# Reading a minibinder interface on ribosomal protein L11 methyltransferase

The binder covers the edge of a β-sheet and part of the neighboring sheet face on ribosomal protein L11 methyltransferase from Bacillales. In the 69-residue starting design, one strand pairs with that edge, and the second helix lies across the face. All structures and binding effects described here are computed, not measured.

Target sequence, possibly a single domain: MLDGVFERVDVIVANILAEVILLFPEDVYNTLKPGGLFIASGIIAEKAETVREAIRAAGLTVLTTEVQGDWVAVIAKRGEN

Starting binder: QRARYARVRVYVQLPEGARGVDIPFFTDDGSENFDFDSFEEAYARNGPVGPLATLRFALRIAARALRAR

Predicted complex (target, then binder):
């Protein structure tokens, strides 16, 4: 029986090291509301595909990857259903 | 019931480790309603300029998406 209070958010922005993002993608999914967005920023281009793969494995849909100089931001969405 | 209001969870990398905070986002007139001052003060003093710029970039993406809802 669960007795805790469940609280979810509309958007998560993570401007942290890619290695740290990779440690908690399941928590990202569970913290987002259905249809919520996850934006991982401050990622070096070399790590972008690894981060996208981890995001997909957590059940999120990668929408786009934006580039700013040598850095990228990966934008993903939790499904509506 | 009230003006559009979204809860945004922000994680930033600081010298002492990653820090998370929940902030409200109000979709009133498109103004930037994120309170960057606490993050900017800690992060800009200790980090390179690029990481702060990527945070602002990501927050603008979030604001655009929330206004479209």
């Amino acid at each position: 029986m669960l007795d805790g209070v469940f609280e979810r958010v509309d958007v998560i922005v993570a401007n942290i090291l890619a290695e740290v993002i990779l440690l908690f993608p399941e928590d990202v999914y569970n913290t987002l509301k259905p249809g919520g967005l996850f934006i991982a920023s401050g990622i070096i281009a070399e790590k972008a595909e690894t981060v996208r793969e981890a995001i997909r494995a957590a059940g999120l849909t990668v929408l786009t990857t934006e580039v700013q100089g040598d850095w990228v931001a990966v934008i993903a969405k939790r499904g509506e259903n | 019931q009230r003006a559009r209001y979204a809860r945004v969870r922000v994680y930033v990398q600081l010298p002492e480790g990653a820090r998370g905070v929940d902030i409200p986002f109000f979709t009133d007139d498109g103004s930037e309603n994120f309170d960057f001052d606490s993050f900017e003060e800690a992060y800009a003093r200790n980090g390179p300029v690029g990481p702060l710029a990527t945070l602002r970039f990501a927050l603008r993406i979030a604001a655009r998406a929330l206004r479209a809802r």

Each step makes substitutions in the best design so far and is compared with it. Target residues are marked as such; all others belong to the binder.

## Step 1: Q13I

Q: Strand residue Q13 pairs its backbone with target N15 and rests against target I16 and L17. Rank Q13I against the best design so far: which is predicted to bind more strongly?

A: The existing design. The variant has no reliable pose, so contacts cannot explain why.

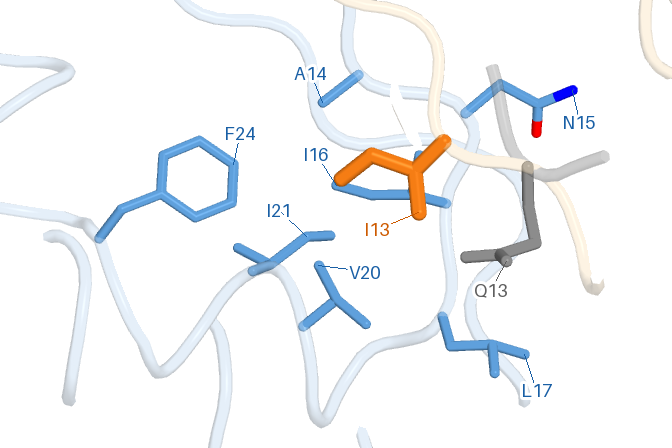
Q13I overlaid on the earlier pose near target N15, I16 and L17, with the old side chain gray, the new one orange and target residues blue. The close-ups each come from a single predicted structure, whose polar contacts are dashed; a bond that most other predictions lack is treated as absent in the text.

## Step 2: S31E+A53S

Q: Loop residue S31 has no lasting target contact, and helix residue A53 grazes target Q68. Before ordering S31E+A53S, should we expect it to hurt binding?

A: No, it is predicted to help, and both substitutions carry forward. E31 stays clear of the target and S53 still only grazes it, leaving the gain unexplained.

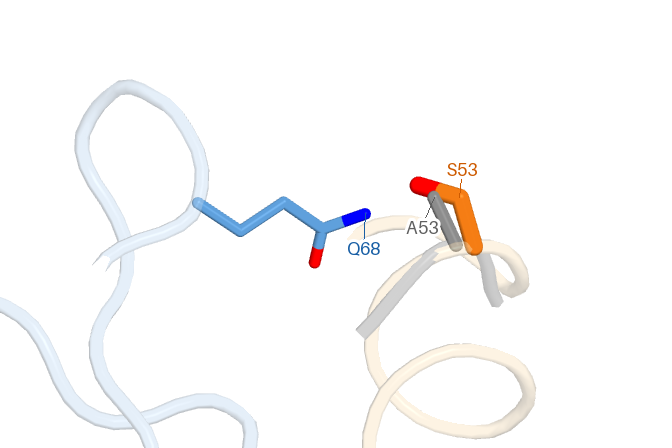
A53S beside target Q68.

## Step 3: Q13I+G50L

Q: Q13 sits against target N15, I16 and L17, while loop residue G50 just brushes target W71. How would Q13I+G50L change predicted engagement?

A: It strengthens engagement, and both carry forward. The pose shifts: I13 packs against target L2, A14, I16 and F24, with backbone bonds to target V13 and N15. L50 reaches target N15, I16, L17, G42 and W71. Burying more nonpolar surface probably helps. Since Q13I alone fared worse in the starting design, its value seems to depend on context.

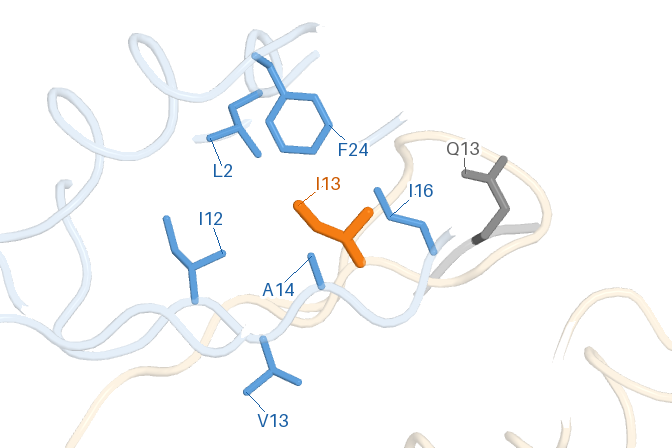
Q13I near target L2, A14, I16 and F24, with the old binder overlaid on the new pose.

## Step 4: A62L

Q: Helix residue A62 lies against target I39. Does the A62L variant lose predicted affinity?

A: Yes, and it is dropped. L62 adds target V11, but L59 loses target V13, and L66 loses target V11 and L37. The larger side chain may prop the helix off the sheet.

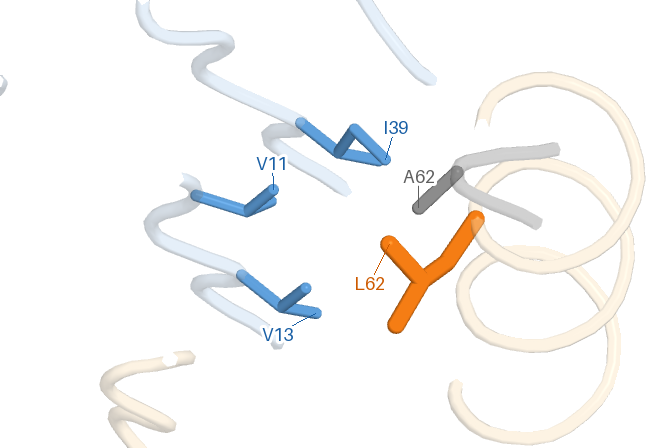
A62L among target V11, V13 and I39.

## Step 5: E16A

Q: Loop residue E16 makes no steady target contact. Is E16A predicted to bind tighter, looser or the same?

A: Tighter, and it carries forward. A16 makes no steady contact either, but Y11 gains a hydrogen bond to the backbone of target D3, R19 meets target G4, and T54 meets target G42. The effect looks indirect, perhaps from removing negative charge opposite an acidic target.

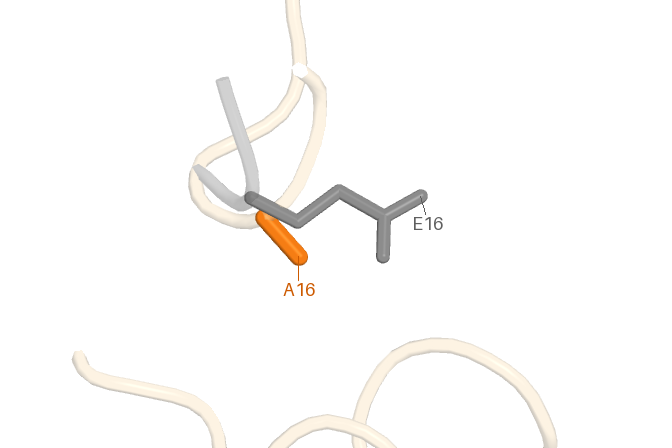
E16A, with no target residue close enough to draw.

## Step 6: G20P+A62L

Q: Loop residue G20 has no steady contact, and A62 touches target I39. Rank G20P+A62L against the best design so far: which should bind more strongly in the model?

A: The existing design, by a wide margin. P20 stays off the target, L62 meets target V11, V13 and I39, and Y43 loses its hydrogen bond to target N15. Crowding at position 62 would fit step 4.

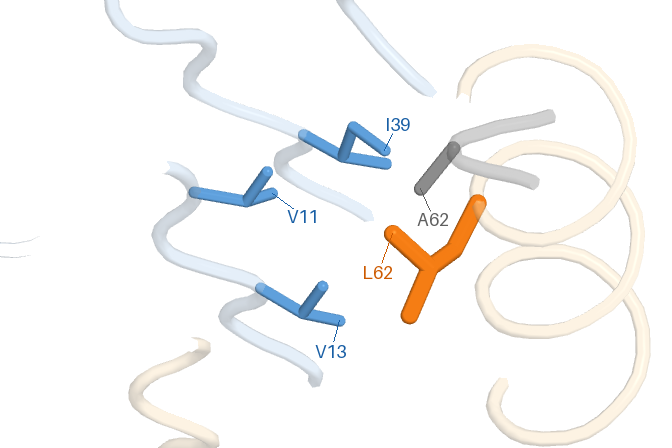
A62L beside target V11, V13 and I39.

## Step 7: L55E

Q: Helix residue L55 packs against target N15. Before L55E goes on the order sheet, is it expected to hurt binding?

A: Yes, predicted binding suffers badly, and no dependable pose emerges. Burying a charge where leucine sat is probably costly.

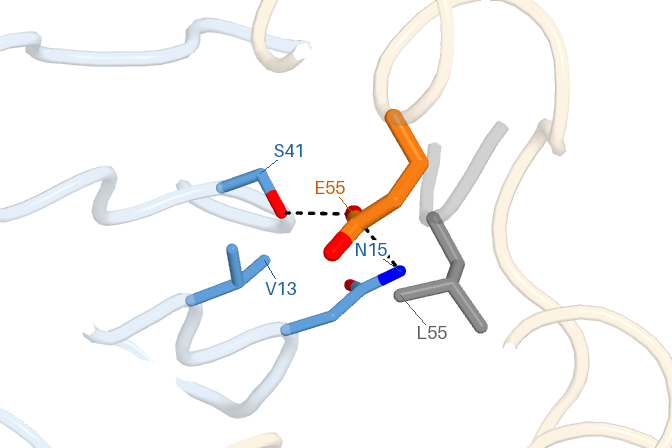
L55E near target V13, N15 and S41.

## Step 8: V10M+S53H

Q: Strand residue V10 touches target V11, and the backbone of S53 now hydrogen-bonds to target Q68. How would V10M+S53H change modelled engagement?

A: It weakens engagement greatly. M10 keeps its partner, and H53 both bonds to and packs against target Q68, but the contacts with target D3 and G4 disappear. Either bulkier side chain could disturb the fit.

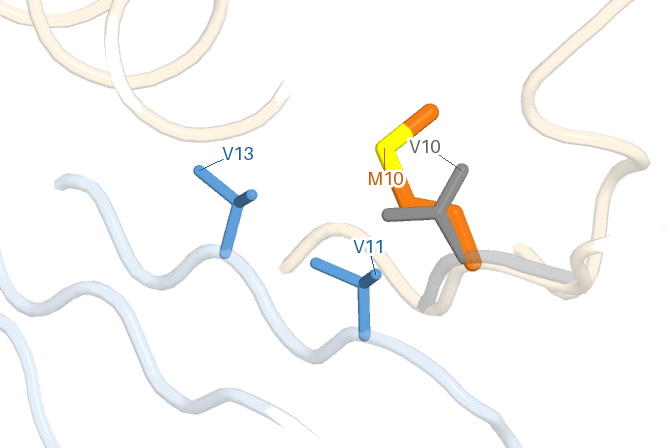
V10M beside target V11 and V13.

## Step 9: R9N+I61L

Q: Strand residue R9 touches target V9 and makes backbone bonds to target D10 and V11; helix residue I61 meets target E66 and I75. Does R9N+I61L lose predicted affinity?

A: Yes, a great deal. Both new residues keep those contacts, though others lapse, including the S53 bond to target Q68. Losing positive charge near an acidic edge might matter, but neither substitution is isolated.

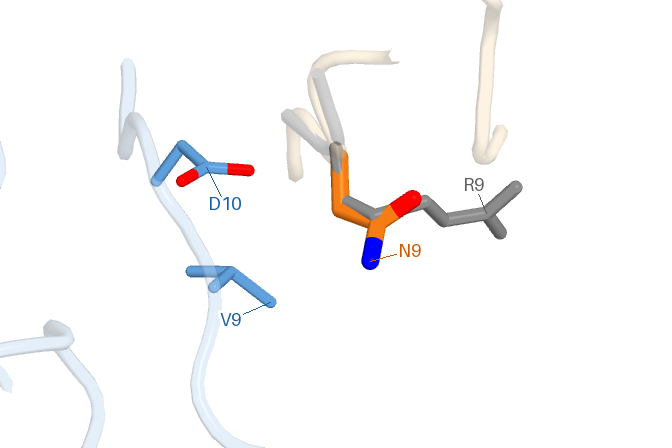
R9N beside target V9 and D10.

## Step 10: Y43F+A65D

Q: Y43, in the first helix, hydrogen-bonds to target N15, and A65, in the second, grazes target L37. What is the computed verdict on Y43F+A65D: tighter, looser or the same?

A: Much looser. F43 lacks the hydroxyl and loses its contact, while D65 puts a charge against nonpolar target L37. Either could be responsible.

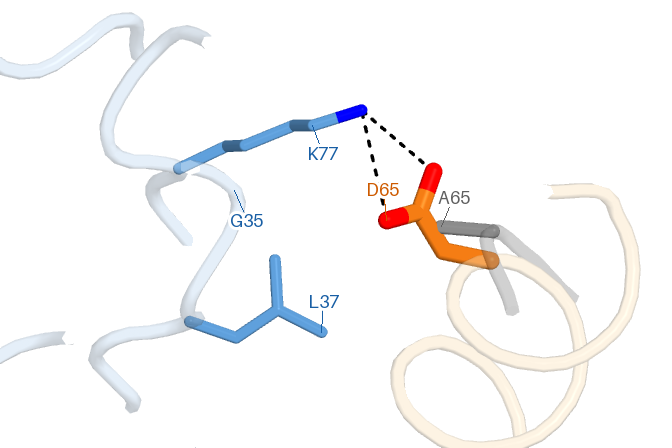
A65D near target G35, L37 and K77, with the old binder overlaid on the new pose.

## Step 11: P15G+L59K

Q: Loop residue P15 rests on target N15, and helix residue L59 on target V13. Rank P15G+L59K against the best design so far: which is the stronger predicted binder?

A: The existing design, by far. G15 only skims target N15 and I16, and K59 has no lasting contact. A floppier loop and a lost hydrophobic contact are both plausible causes.

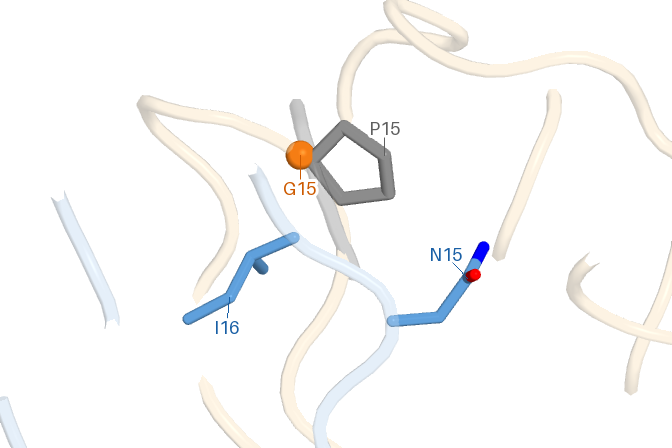
P15G beside target N15 and I16.

## Step 12: A58Q+L59M

Q: Helix residue A58 lightly touches target V13, I39 and S41, and L59 packs against target V13. Before ordering A58Q+L59M, should we expect binding to suffer?

A: Yes, the predicted loss is large, with no convincing pose. Glutamine may not fit beneath the helix, though methionine could share the blame.

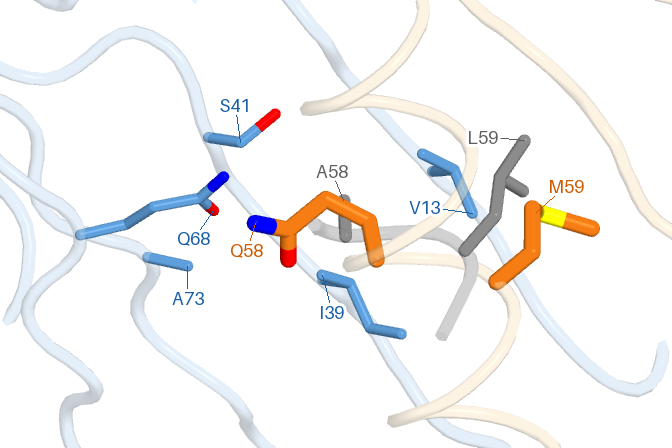
A58Q+L59M near target V13, I39 and S41.

## Step 13: A62L

Q: A62 still touches target I39, in a design that now includes E16A. How would A62L alone change predicted engagement?

A: It weakens engagement sharply. L62 again reaches target V11 and I39, while Y43 loses target N15. This suggests that leucine is too large here, and that step 6 need not be blamed on G20P.

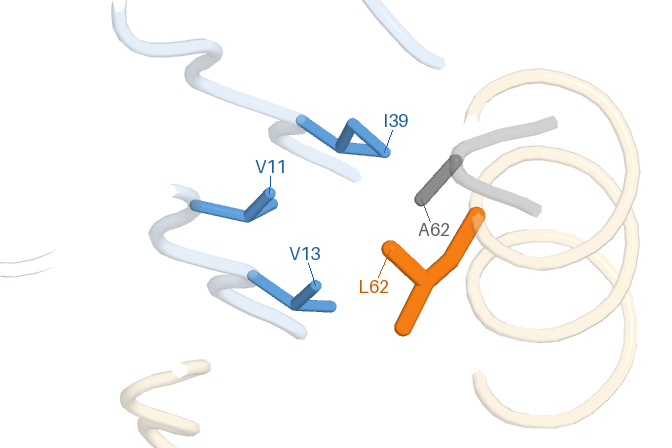
A62L near target V11, V13 and I39.

## Step 14: V12I+G20P+A65L

Q: Strand residue V12 grazes target V13, G20 has no steady contact, and A65 grazes target L37. Does V12I+G20P+A65L lose predicted affinity?

A: No, it gains affinity, and all three carry forward. I12 packs against target V13 and L65 against target L37, while P20 stays clear. Fuller nonpolar packing or a stiffer loop may help. The contacts with target D3 and G4 vanish, so they appear dispensable.

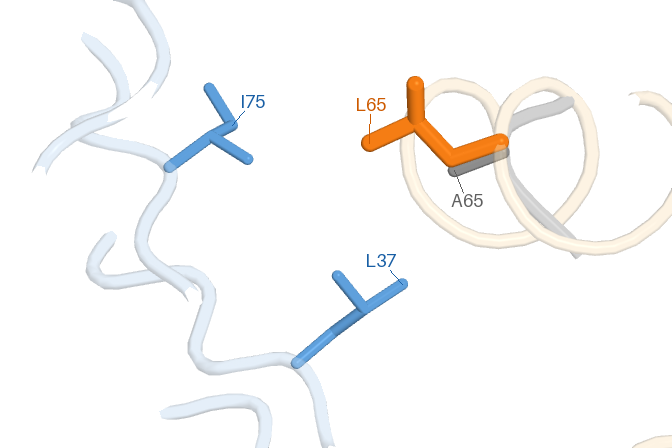
A65L beside target L37 and I75.

## Step 15: I13Q+F57L

Q: I13 nestles among target L2, A14, I16 and F24, and helix residue F57 covers target E66, V67, Q68 and A73. Is I13Q+F57L modelled as tighter, looser or the same?

A: Far looser. Q13 returns to target N15, I16 and L17, adding a bond to the backbone of the last, and the strand's contacts drift toward their starting pattern. L57 retains only target Q68. Reduced packing at either site could explain the loss.

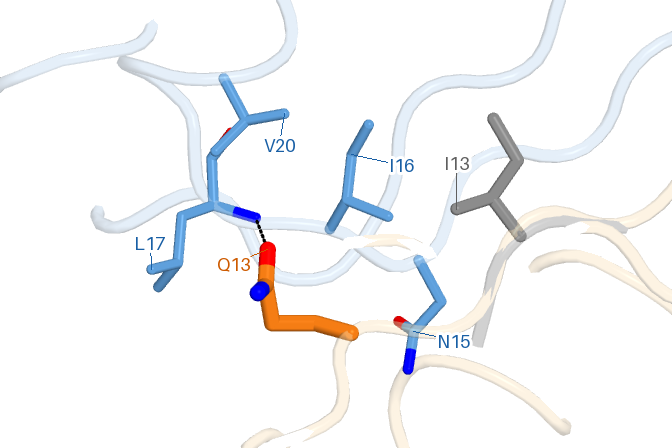
I13Q near target N15, I16 and L17, with the old binder overlaid on the new pose.

## Step 16: F57Y+A62D

Q: F57 spans target E66, V67, Q68 and A73, while A62 now only brushes target V11 and I39. Rank F57Y+A62D against the best design so far: which is expected to bind more strongly?

A: The existing design, by a large margin; the variant has no trustworthy pose. Aspartate in a tight, nonpolar space is the likelier cause, but tyrosine is not tested alone.

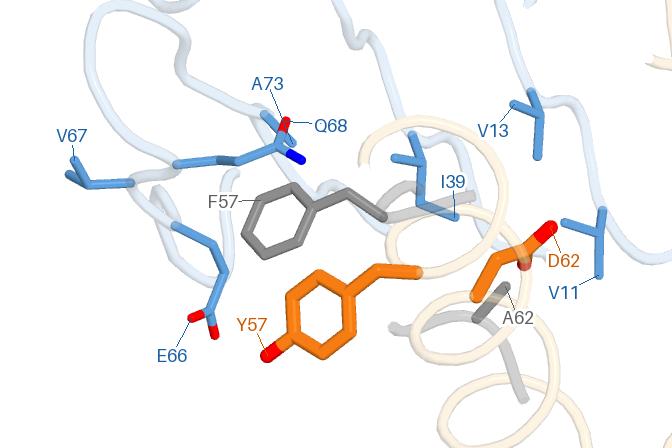
F57Y+A62D overlaid on the earlier pose near target V11, I39, E66 and Q68.

## Step 17: S53A

Q: S53 hydrogen-bonds through its backbone to target Q68. Before S53A goes on the order sheet, is it predicted to hurt binding?

A: Yes, severely. A53 merely grazes target Q68, I12 loses target V13, and L50 loses target N15. Because the lost bond came from the backbone, serine may act indirectly by positioning the helix, a role that histidine need not reproduce.

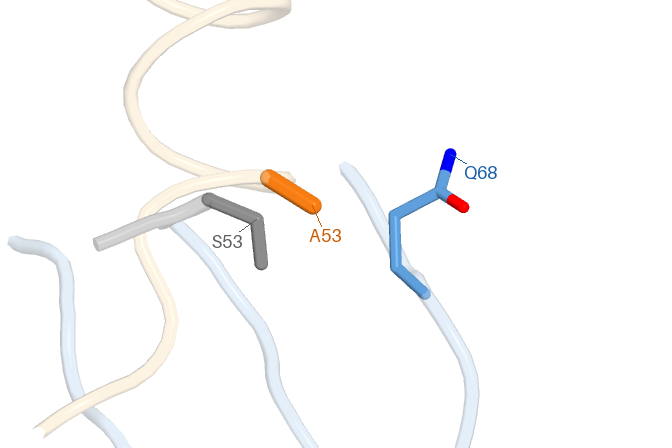
S53A beside target Q68, with the old binder overlaid on the new pose.

## Step 18: I12L+Y43L+R69V

Q: I12 touches target V13, Y43 bonds to target N15, and terminal R69 bonds to the backbone of target G35 and lies against target L37. How would I12L+Y43L+R69V change computed engagement?

A: It weakens engagement greatly. L12 keeps its partner, but L43 and V69 make no lasting contact, and L50 loses target W71. The missing hydrogen bonds may contribute, though no substitution is isolated.

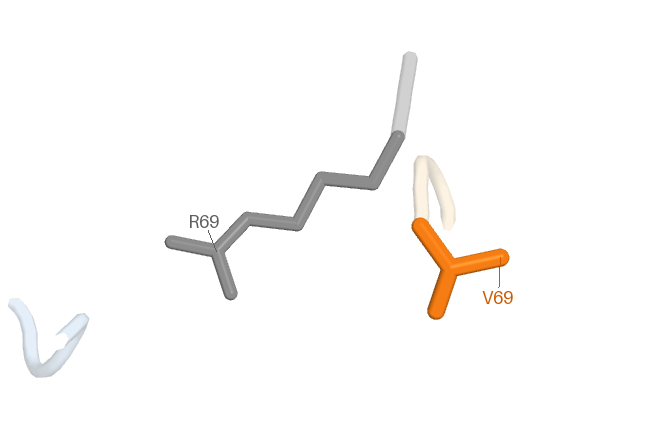
R69V with the old binder overlaid on the new pose and no target residue close enough to draw.

## The resulting design

The overall best comes from step 14 and carries V12I+Q13I+E16A+G20P+S31E+G50L+A53S+A65L. It is predicted to bind far better than the start, with a confidently modelled interface.

Final binder: QRARYARVRVYIILPAGARPVDIPFFTDDGEENFDFDSFEEAYARNGPVLPLSTLRFALRIAARLLRAR

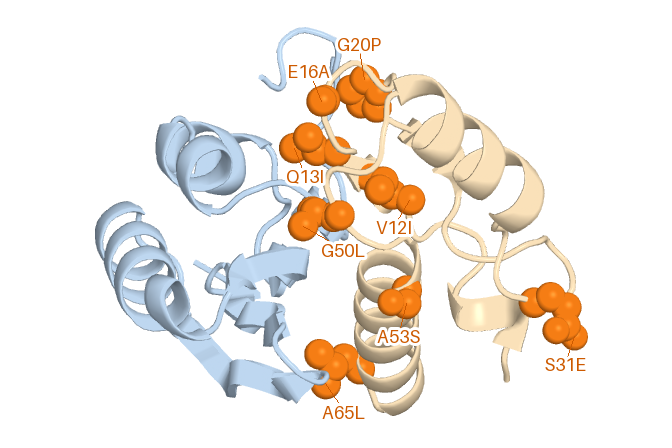
The final complex, with the target pale blue, the binder pale orange and side chains that differ from the start shown as orange spheres.

## What this target wants from a binder

The predictions favor a strand whose positions 9, 11 and 13 pair with the backbone of target D10, V11, V13 and N15. They favor isoleucine at 13, facing target L2, I16 and F24, in combination with leucine at 50, reaching target L17 and W71.

Across the sheet face, the favored design has leucine at 55 against target N15, phenylalanine at 57 over target E66 to Q68, and aliphatic residues at 12, 59, 61, 65 and 66 against target V11, V13, L37 and I75. Hydrogen bonds from Y43 and T54 to target N15 and from R69 to target G35, plus a salt bridge from R64 to target E66, complete the fit.

Single substitutions give the clearest guidance: the predictions favor serine over alanine at 53, alanine over glutamate at 16, leucine over glutamate at 55, and alanine over leucine at 62. Combined substitutions suggest, less firmly, keeping 58 small, retaining the Y43 hydroxyl, and avoiding charges at 59, 62 and 65.